# Side-chain swaps in an antibody against an FeS cluster biogenesis protein

The target is a bacterial FeS cluster biogenesis domain-containing protein.

Target: MISFSERAVEKVREYAGQMPEAAGKELRLFIEGVGCGGFSYGFTFDEERDGDTVVESGGLKVLVDAQSAPHLTGATVDFIEDGRGSGFTVDNPNVPDLPESGGCSGCSCG

Starting antibody Fv: VH: QVQLVQSGAEVKKPGASVKVSCKGSGYTFVHYKYHWVRQAPGQRLEWIGEISPAASSKYYNQKFKGRVTLTVDISASTAYMELSSLRSEDTAVYYCARRQLFYSYSSYVEVWGQGTLVTVSS VL: DVVMTQSPLSLPVTPGEPASISCRSSQSLDSYGRYSYLNWYLQKPGQSPQLLIYGVSNRFSGVPDRFSGSGSGTDFTLKISRVEAEDVGVYYCMQRFYYPPTFGQGTKVEIK

In silico complex, binder last:
Amino acid sequence: MISFSERAVEKVREYAGQMPEAAGKELRLFIEGVGCGGFSYGFTFDEERDGDTVVESGGLKVLVDAQSAPHLTGATVDFIEDGRGSGFTVDNPNVPDLPESGGCSGCSCG
Amino acid sequence: QVQLVQSGAEVKKPGASVKVSCKGSGYTFVHYKYHWVRQAPGQRLEWIGEISPAASSKYYNQKFKGRVTLTVDISASTAYMELSSLRSEDTAVYYCARRQLFYSYSSYVEVWGQGTLVTVSS
Amino acid sequence: DVVMTQSPLSLPVTPGEPASISCRSSQSLDSYGRYSYLNWYLQKPGQSPQLLIYGVSNRFSGVPDRFSGSGSGTDFTLKISRVEAEDVGVYYCMQRFYYPPTFGQGTKVEIK
Repeated sequence: MISFSERAVEKVREYAGQMPEAAGKELRLFIEGVGCGGFSYGFTFDEERDGDTVVESGGLKVLVDAQSAPHLTGATVDFIEDGRGSGFTVDNPNVPDLPESGGCSGCSCG
Repeated sequence: QVQLVQSGAEVKKPGASVKVSCKGSGYTFVHYKYHWVRQAPGQRLEWIGEISPAASSKYYNQKFKGRVTLTVDISASTAYMELSSLRSEDTAVYYCARRQLFYSYSSYVEVWGQGTLVTVSS
Repeated sequence: DVVMTQSPLSLPVTPGEPASISCRSSQSLDSYGRYSYLNWYLQKPGQSPQLLIYGVSNRFSGVPDRFSGSGSGTDFTLKISRVEAEDVGVYYCMQRFYYPPTFGQGTKVEIK
């Protein structure tokens, strides 16, 4: 189960209201990339598609594609705003099952 | 109109540093991620790193991690790339580009700056 | 790092004829998501790279429909159904699924 904090829900609705292309659409959370530090995530506004997992959290309807869904179980989405910056964060207990794809990648390791 | 305008060409000596600016206009600066790419003469494009003002996150190509610093100035809507300990092989055109924070396969948008030539010569 | 290998590296074409560029990745780009983050760019002489295709097969806004992308896993193709003089330049594939994002060597398309 994926959960969104109250802060994250508020920010999603705020961004949706600022984006005409979001009208009539739902938030989609997906895995966008992989590095040595784990997954990276994408967000968009999209229509529901066959095979989607639909998650409801804080009154927000969230779409997750069938390939991303197994890797997002138990993930928590928050929005932080502090002295270092602001933005969405995903705290995900799942880790990528990477083969030994070489040494340290060129991305942040952590 | 959406634009990324980069600072002008620079000539540097080996061992110096260079800081390239990338000013965005016509959009909300913090809604995007900024990445930097370079191209040495006759060579392929090479990714340097990425900074997300909204998430306060930075990612570097490990090839450059010890020499590159990415920063932003949100109030000036400007991203910066600083490369230190310059060598002759760092001679290249440096590009900034912005990428949507919220995007999908149906609405992806990517905008590039005009490029900044950095020449490192003795 | 994921190595992107383009073929051919030089592609002289006759205007009006088709062209095809191959891009192969050293790792599958399909492992964790429905979307393969494989993009194609054109760099015309003296210009910044411009996005043509994102996510394997999606044309960026304003890109003519003579450009199409296809592929999955490790093998990807850009096709130009009828090459025009304005299509000359260097074409790059790029993957952005595994960090760091990496580019192919480039394919120089020129009118013969």

The site spans strands bearing Phe30 to Val34, Phe43, Phe45 and Phe88, plus helical Tyr15. Binder residues are marked HC (heavy chain) or LC (light chain); unmarked residues are the target's. Numbering is sequential along each chain.

All structures and effects come from computational prediction of the interface, not from measurement. Each step modifies the working design, the best so far, and its swaps carry forward only where stated.

## HC Lys33→Glu, LC Tyr37→Met, LC Tyr98→Glu

Q: What do two glutamates and a CDR-L1 methionine do?

A: They are predicted to be deleterious, leaving no reliable binding arrangement. LC Tyr37 previously lay against Phe30 and Glu32, and LC Tyr98 against Val34. HC Glu33 may repel nearby Glu32.

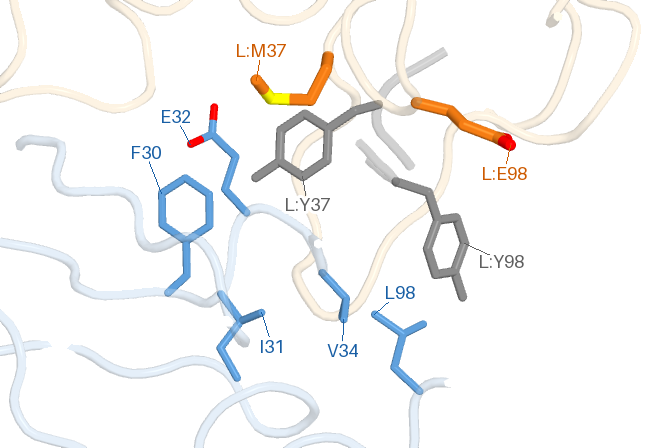
LC Tyr37→Met and LC Tyr98→Glu near Phe30, Glu32 and Val34, with old side chains gray, new ones orange and target residues blue. Here and below, any dashes link polar atoms that lie close in one sampled model; the description keeps to bonds found in a majority of the models.

## HC Ala54→Leu, HC Ala55→Leu, LC Tyr99→Phe

Q: What if CDR-H2 gains leucines and CDR-L3 loses a hydroxyl?

A: The predicted effect is positive, and all three swaps stay. Where the alanines offered only backbone hydrogen bonds, HC Leu54 reaches Tyr15 and Phe88 and HC Leu55 meets Phe43, plausibly burying hydrophobic surface. LC Phe99 retains the backbone bond to Val34.

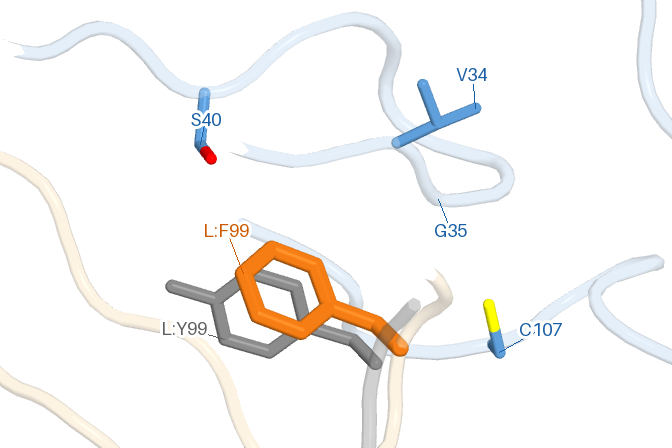
LC Tyr99→Phe beside Val34, Gly35 and Ser40.

## HC Leu54→Val, HC Arg99→Lys, LC Gly33→Ser

Q: How do conservative swaps in CDR-H2, CDR-H3 and CDR-L1 fare?

A: They are predicted to be deleterious. The binder shifts, HC Val54 loses Phe88, and HC Lys99 lacks arginine's salt bridge to Glu32. LC Ser33's new bond to the Ile31 backbone apparently cannot compensate.

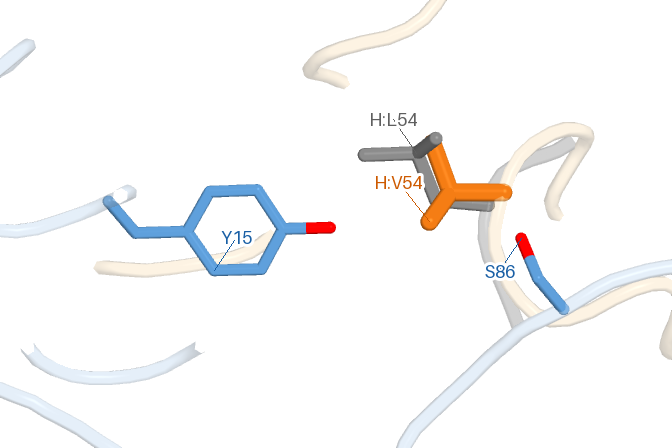
HC Leu54→Val near Tyr15 and Ser86, with the old binder overlaid on the new pose.

## HC Tyr105→Asn, LC Gly33→Gln, LC Phe99→Ala

Q: What if both CDR3 loops lose a ring and CDR-L1 gains glutamine?

A: The predicted effect is negative. HC Asn105 lets go of Arg49, and LC Ala99 keeps its backbone bond but stops touching Gly35 and Ser40. Lost packing is a likely cause.

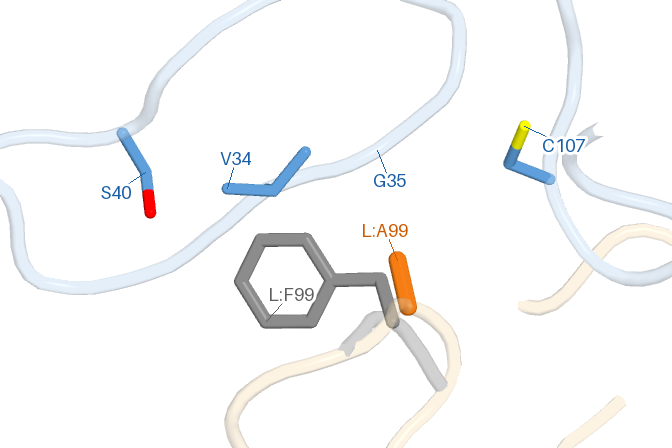
LC Phe99→Ala beside Val34, Gly35 and Ser40.

## HC His31→Asp, HC Ser104→Thr, LC Phe99→Tyr

Q: What comes of CDR-H1 aspartate, CDR-H3 threonine and CDR-L3 tyrosine?

A: The step is predicted to be neutral. LC Tyr99 hydrogen-bonds to Ser40 and HC Thr104 reaches Glu21 and Phe45, but HC Asp31 loses Met19. These changes may cancel.

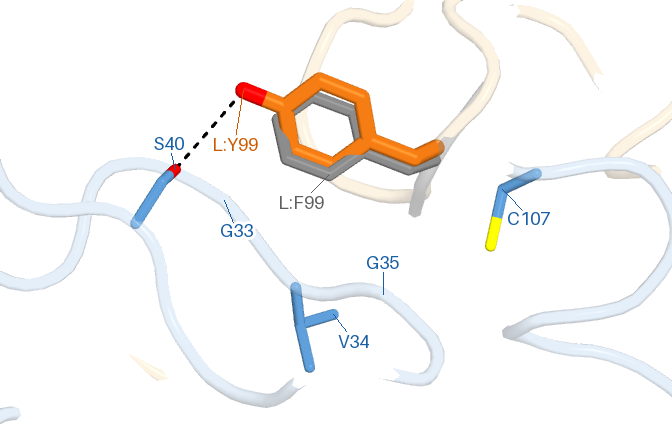
LC Phe99→Tyr among Gly33, Val34, Ser40 and Cys107.

## HC Arg99→Lys, LC Tyr32→Gln, LC Phe97→His

Q: What if two LC aromatics become more polar, alongside lysine in CDR-H3?

A: The predicted effect is strongly negative, and the binder's placement becomes uncertain. The original residues bridged to Glu32 and covered Val34, so both charge pairing and burial may suffer.

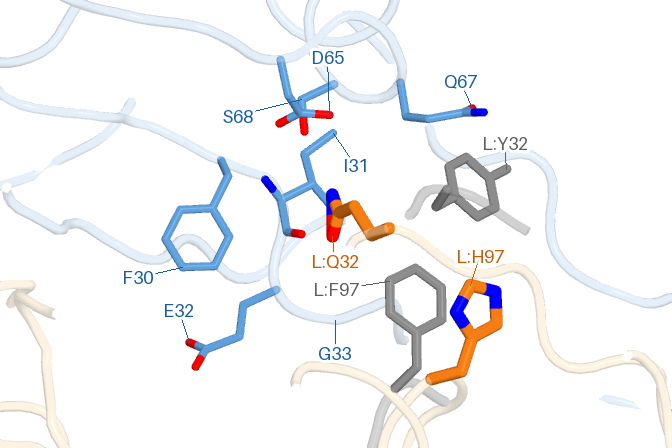
LC Tyr32→Gln and LC Phe97→His near Ile31, Glu32 and Gly33, overlaid on the earlier design's pose.

## HC Leu101→Val, LC Phe99→Tyr

Q: How does CDR-L3 tyrosine fare with a shorter CDR-H3 side chain?

A: The pair is predicted to be beneficial and joins the working design. HC Val101 rests on Phe30, whereas leucine only grazed Phe43 and Thr44. LC Tyr99 again bonds to Ser40. Either could contribute.

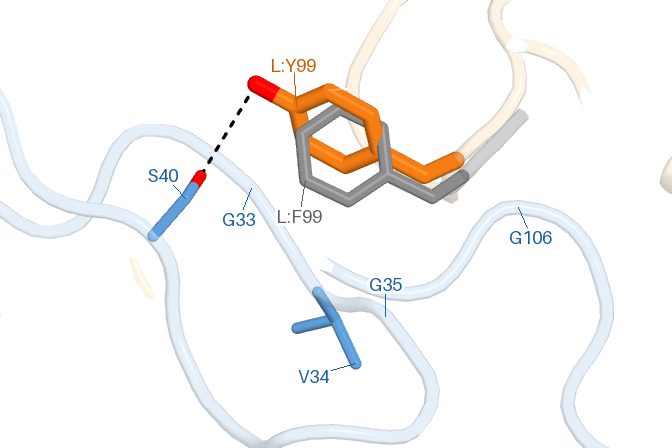
LC Phe99→Tyr beside Gly33, Val34 and Ser40.

## HC Ser56→Phe, LC Tyr35→Ile, LC Arg96→Lys

Q: What follows from nonpolar residues in CDR-H2 and CDR-L1, with lysine in CDR-L3?

A: The predicted effect is positive, and all three carry forward. In a shifted pose, HC Phe56 trades serine's bond to Ser86 for packing across Gly85 to Gly87 and Thr89, where glycines plausibly leave room for a ring. LC Ile35 gains Phe30, while LC Lys96 gives up a Glu32 salt bridge.

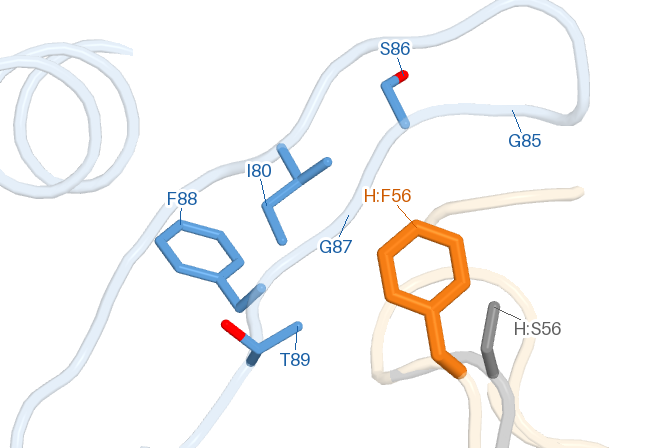
HC Ser56→Phe along Gly85 to Thr89, with the old binder overlaid on the new pose.

## HC Phe56→Asn, HC Ser104→Thr, HC Ser107→Gln

Q: What if that ring becomes an amide and two CDR-H3 serines grow?

A: This is predicted to be deleterious. HC Asn56 touches only Gly87, while both CDR-H3 positions still meet Glu21, suggesting that reduced strand coverage is the cost.

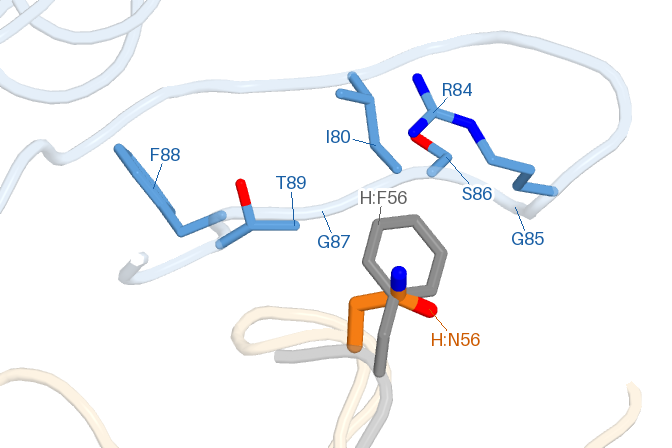
HC Phe56→Asn along Gly85 to Thr89.

## HC Lys33→Tyr, LC Tyr99→Phe

Q: What happens without the CDR-H1 lysine and this CDR-L3 hydroxyl?

A: The predicted effect is strongly negative. HC Lys33 by now forms a salt bridge with Glu32, which tyrosine cannot replace, and LC Phe99 loses the Ser40 bond. Both polar links may matter.

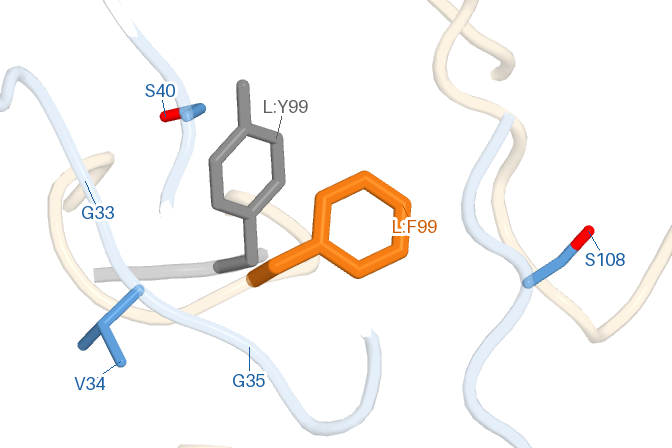
LC Tyr99→Phe near Gly33, Val34 and Ser40.

## HC Tyr105→Arg, LC Gly33→Ser

Q: How do CDR-H3 arginine and CDR-L1 serine combine?

A: They are predicted to be neutral. HC Arg105 exchanges Asp46 packing for a place near like-charged Arg49, and LC Ser33 only skims the target. Both positions seem peripheral.

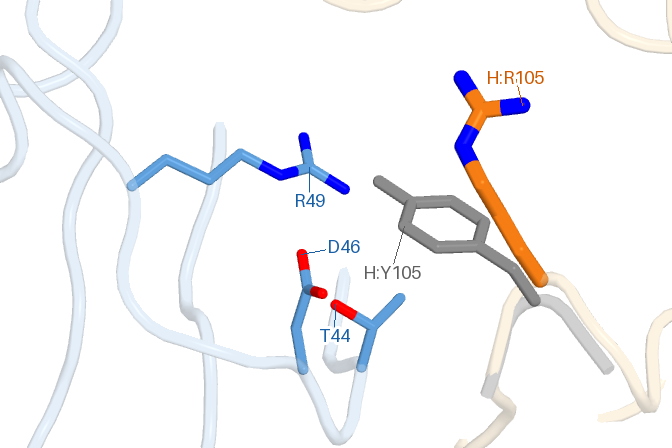
HC Tyr105→Arg near Thr44, Asp46 and Arg49.

## HC Arg99→Asn, LC Ser31→Leu, LC Tyr99→Phe

Q: What if CDR-H3 loses a charge and the LC two hydroxyls?

A: The step is predicted to be strongly deleterious. The binder moves, HC Asn99 cannot salt-bridge to Glu32, and LC Phe99 drops Ser40. LC Leu31 finds no lasting partner.

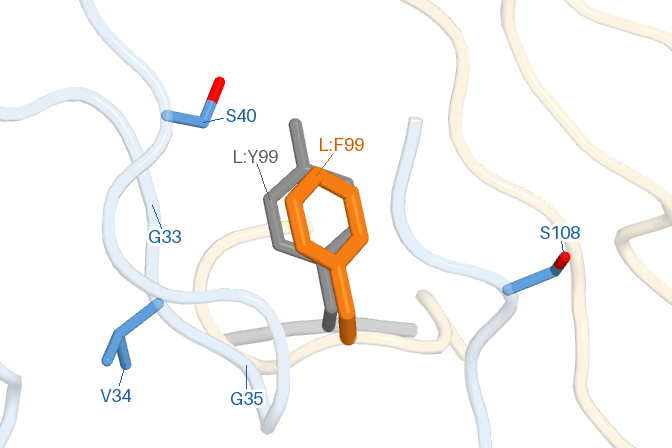
LC Tyr99→Phe beside Val34, Gly35 and Ser40.

## HC Phe56→Met, HC Phe102→Trp, LC Phe97→Ser

Q: What does replacing three interface phenylalanines do?

A: The predicted effect is strongly negative. HC Met56 and HC Trp102 stay on their patches, but LC Ser97 loses packing along Ile31 to Val34. HC Tyr103's backbone bonds to Phe43 and Phe45 also vanish, perhaps disturbed by the bulkier neighbor.

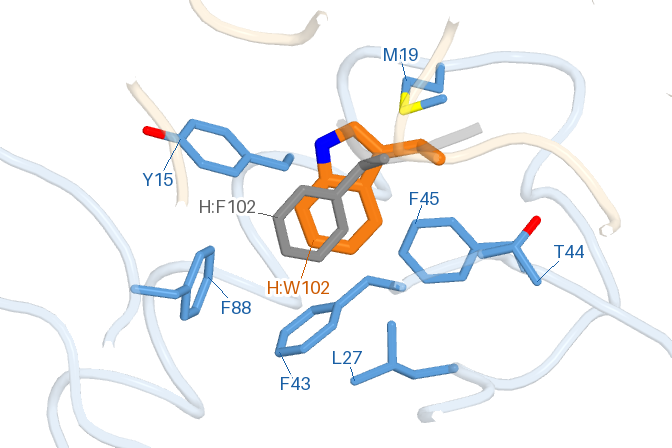
HC Phe102→Trp among Tyr15, Phe43, Phe45 and Phe88.

## HC Ser107→Val, LC Phe97→Asn, LC Pro100→Thr

Q: How does a more polar CDR-L3 fare with valine in CDR-H3?

A: It is predicted to be strongly deleterious. HC Val107 still meets Glu21, but LC Asn97 loses the ring's packing and the Val34 backbone bond. Removing proline may also loosen the loop.

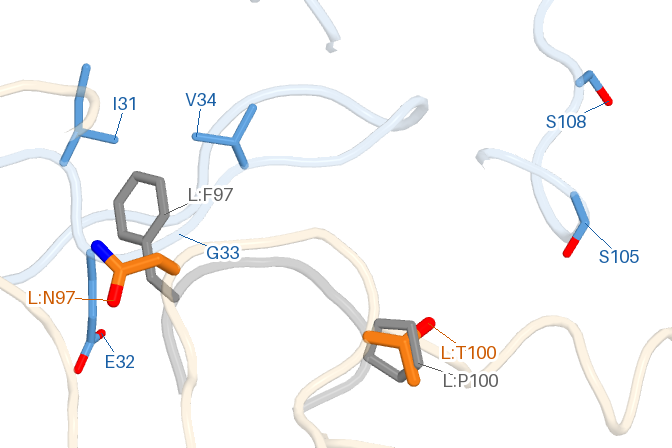
LC Phe97→Asn and LC Pro100→Thr near Ile31 to Val34 and Ser105.

## HC Tyr59→Gly, HC Tyr103→Arg, LC Phe97→Glu

Q: What if both CDR3 loops gain charges and CDR-H2 a glycine?

A: The predicted effect is strongly negative. The binder repositions, HC Gly59 loses Phe39 and Ser40, and LC Glu97 disengages. HC Arg103 abandons backbone pairing with Phe43 and Phe45 and sits by Arg28 and Arg49, which probably repel it.

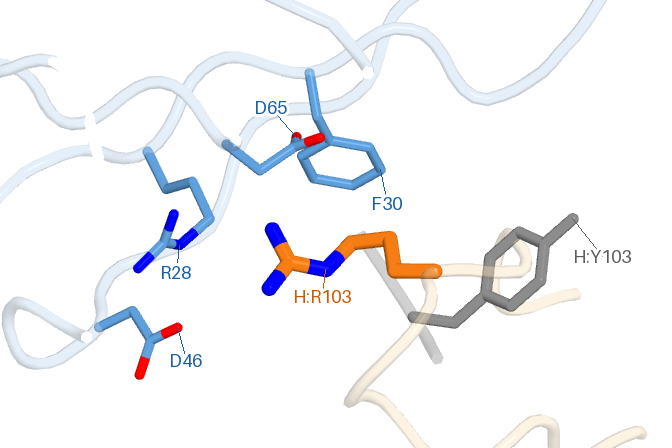
HC Tyr103→Arg near Arg28, Phe30 and Asp46, with the old binder overlaid on the new pose.

## HC Arg99→Asn, HC Tyr103→Leu, HC Ser104→Ala

Q: What do three smaller CDR-H3 side chains do?

A: They are predicted to be deleterious. HC Asn99 forfeits the Glu32 bridge, and HC Leu103 leaves its strand pairing for Met19 and Glu21. HC Ala104's new backbone bond to Thr44 appears insufficient.

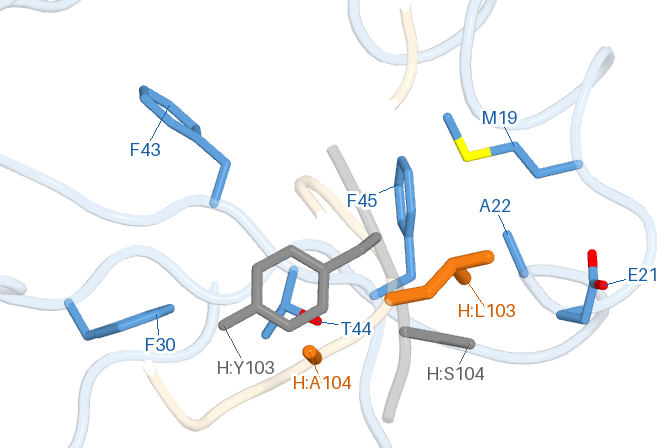
HC Tyr103→Leu and HC Ser104→Ala near Met19, Glu21 and Thr44.

## HC Phe56→Tyr, LC Phe97→Gln, LC Tyr98→Asp

Q: What if CDR-H2 gains a hydroxyl and CDR-L3 sheds two rings?

A: The predicted effect is strongly negative, with no dependable pose to explain it. Losing LC Phe97's cover over Ile31 to Val34 is one plausible cause.

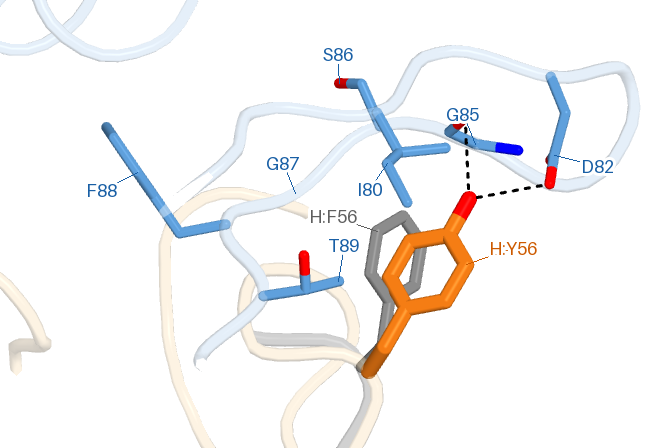
HC Phe56→Tyr near Ile80 and Gly85 to Thr89.

## The resulting design

The best design carries HC Ala54→Leu, HC Ala55→Leu, HC Ser56→Phe, HC Leu101→Val, LC Tyr35→Ile and LC Arg96→Lys. Their predicted effect relative to the start is strongly positive, and the interface is confidently modelled.

Sequence: VH: QVQLVQSGAEVKKPGASVKVSCKGSGYTFVHYKYHWVRQAPGQRLEWIGEISPLLFSKYYNQKFKGRVTLTVDISASTAYMELSSLRSEDTAVYYCARRQVFYSYSSYVEVWGQGTLVTVSS VL: DVVMTQSPLSLPVTPGEPASISCRSSQSLDSYGRISYLNWYLQKPGQSPQLLIYGVSNRFSGVPDRFSGSGSGTDFTLKISRVEAEDVGVYYCMQKFYYPPTFGQGTKVEIK

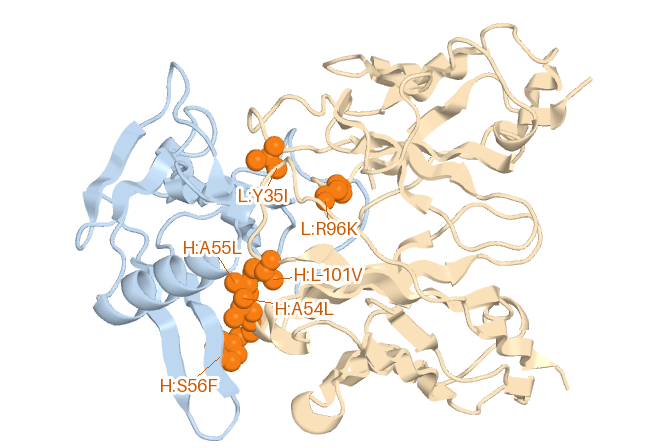
The final complex, with the target pale blue, the binder pale orange and changed side chains as orange spheres.

## What this target wants

Because swaps come in groups, individual roles are inferences. The predictions favor hydrophobic cover: leucines at HC 54 and 55 and phenylalanine at HC 102 on the Tyr15, Phe43 and Phe88 patch, a ring at HC 56 over Gly85 to Thr89, and phenylalanine at LC 97 along Ile31 to Val34.

They also favor HC Lys33 and HC Arg99 pairing with Glu32, and HC Tyr103's backbone pairing with Phe43 and Phe45. Tyrosine at LC 99 adds a Ser40 bond, although phenylalanine there features in one beneficial step.

The predictions disfavor shrinking the CDR-H2 side chains, replacing either HC partner of Glu32, and placing arginine at HC 103. Most consistently, every step giving LC 97 a polar or charged residue is predicted to be strongly deleterious.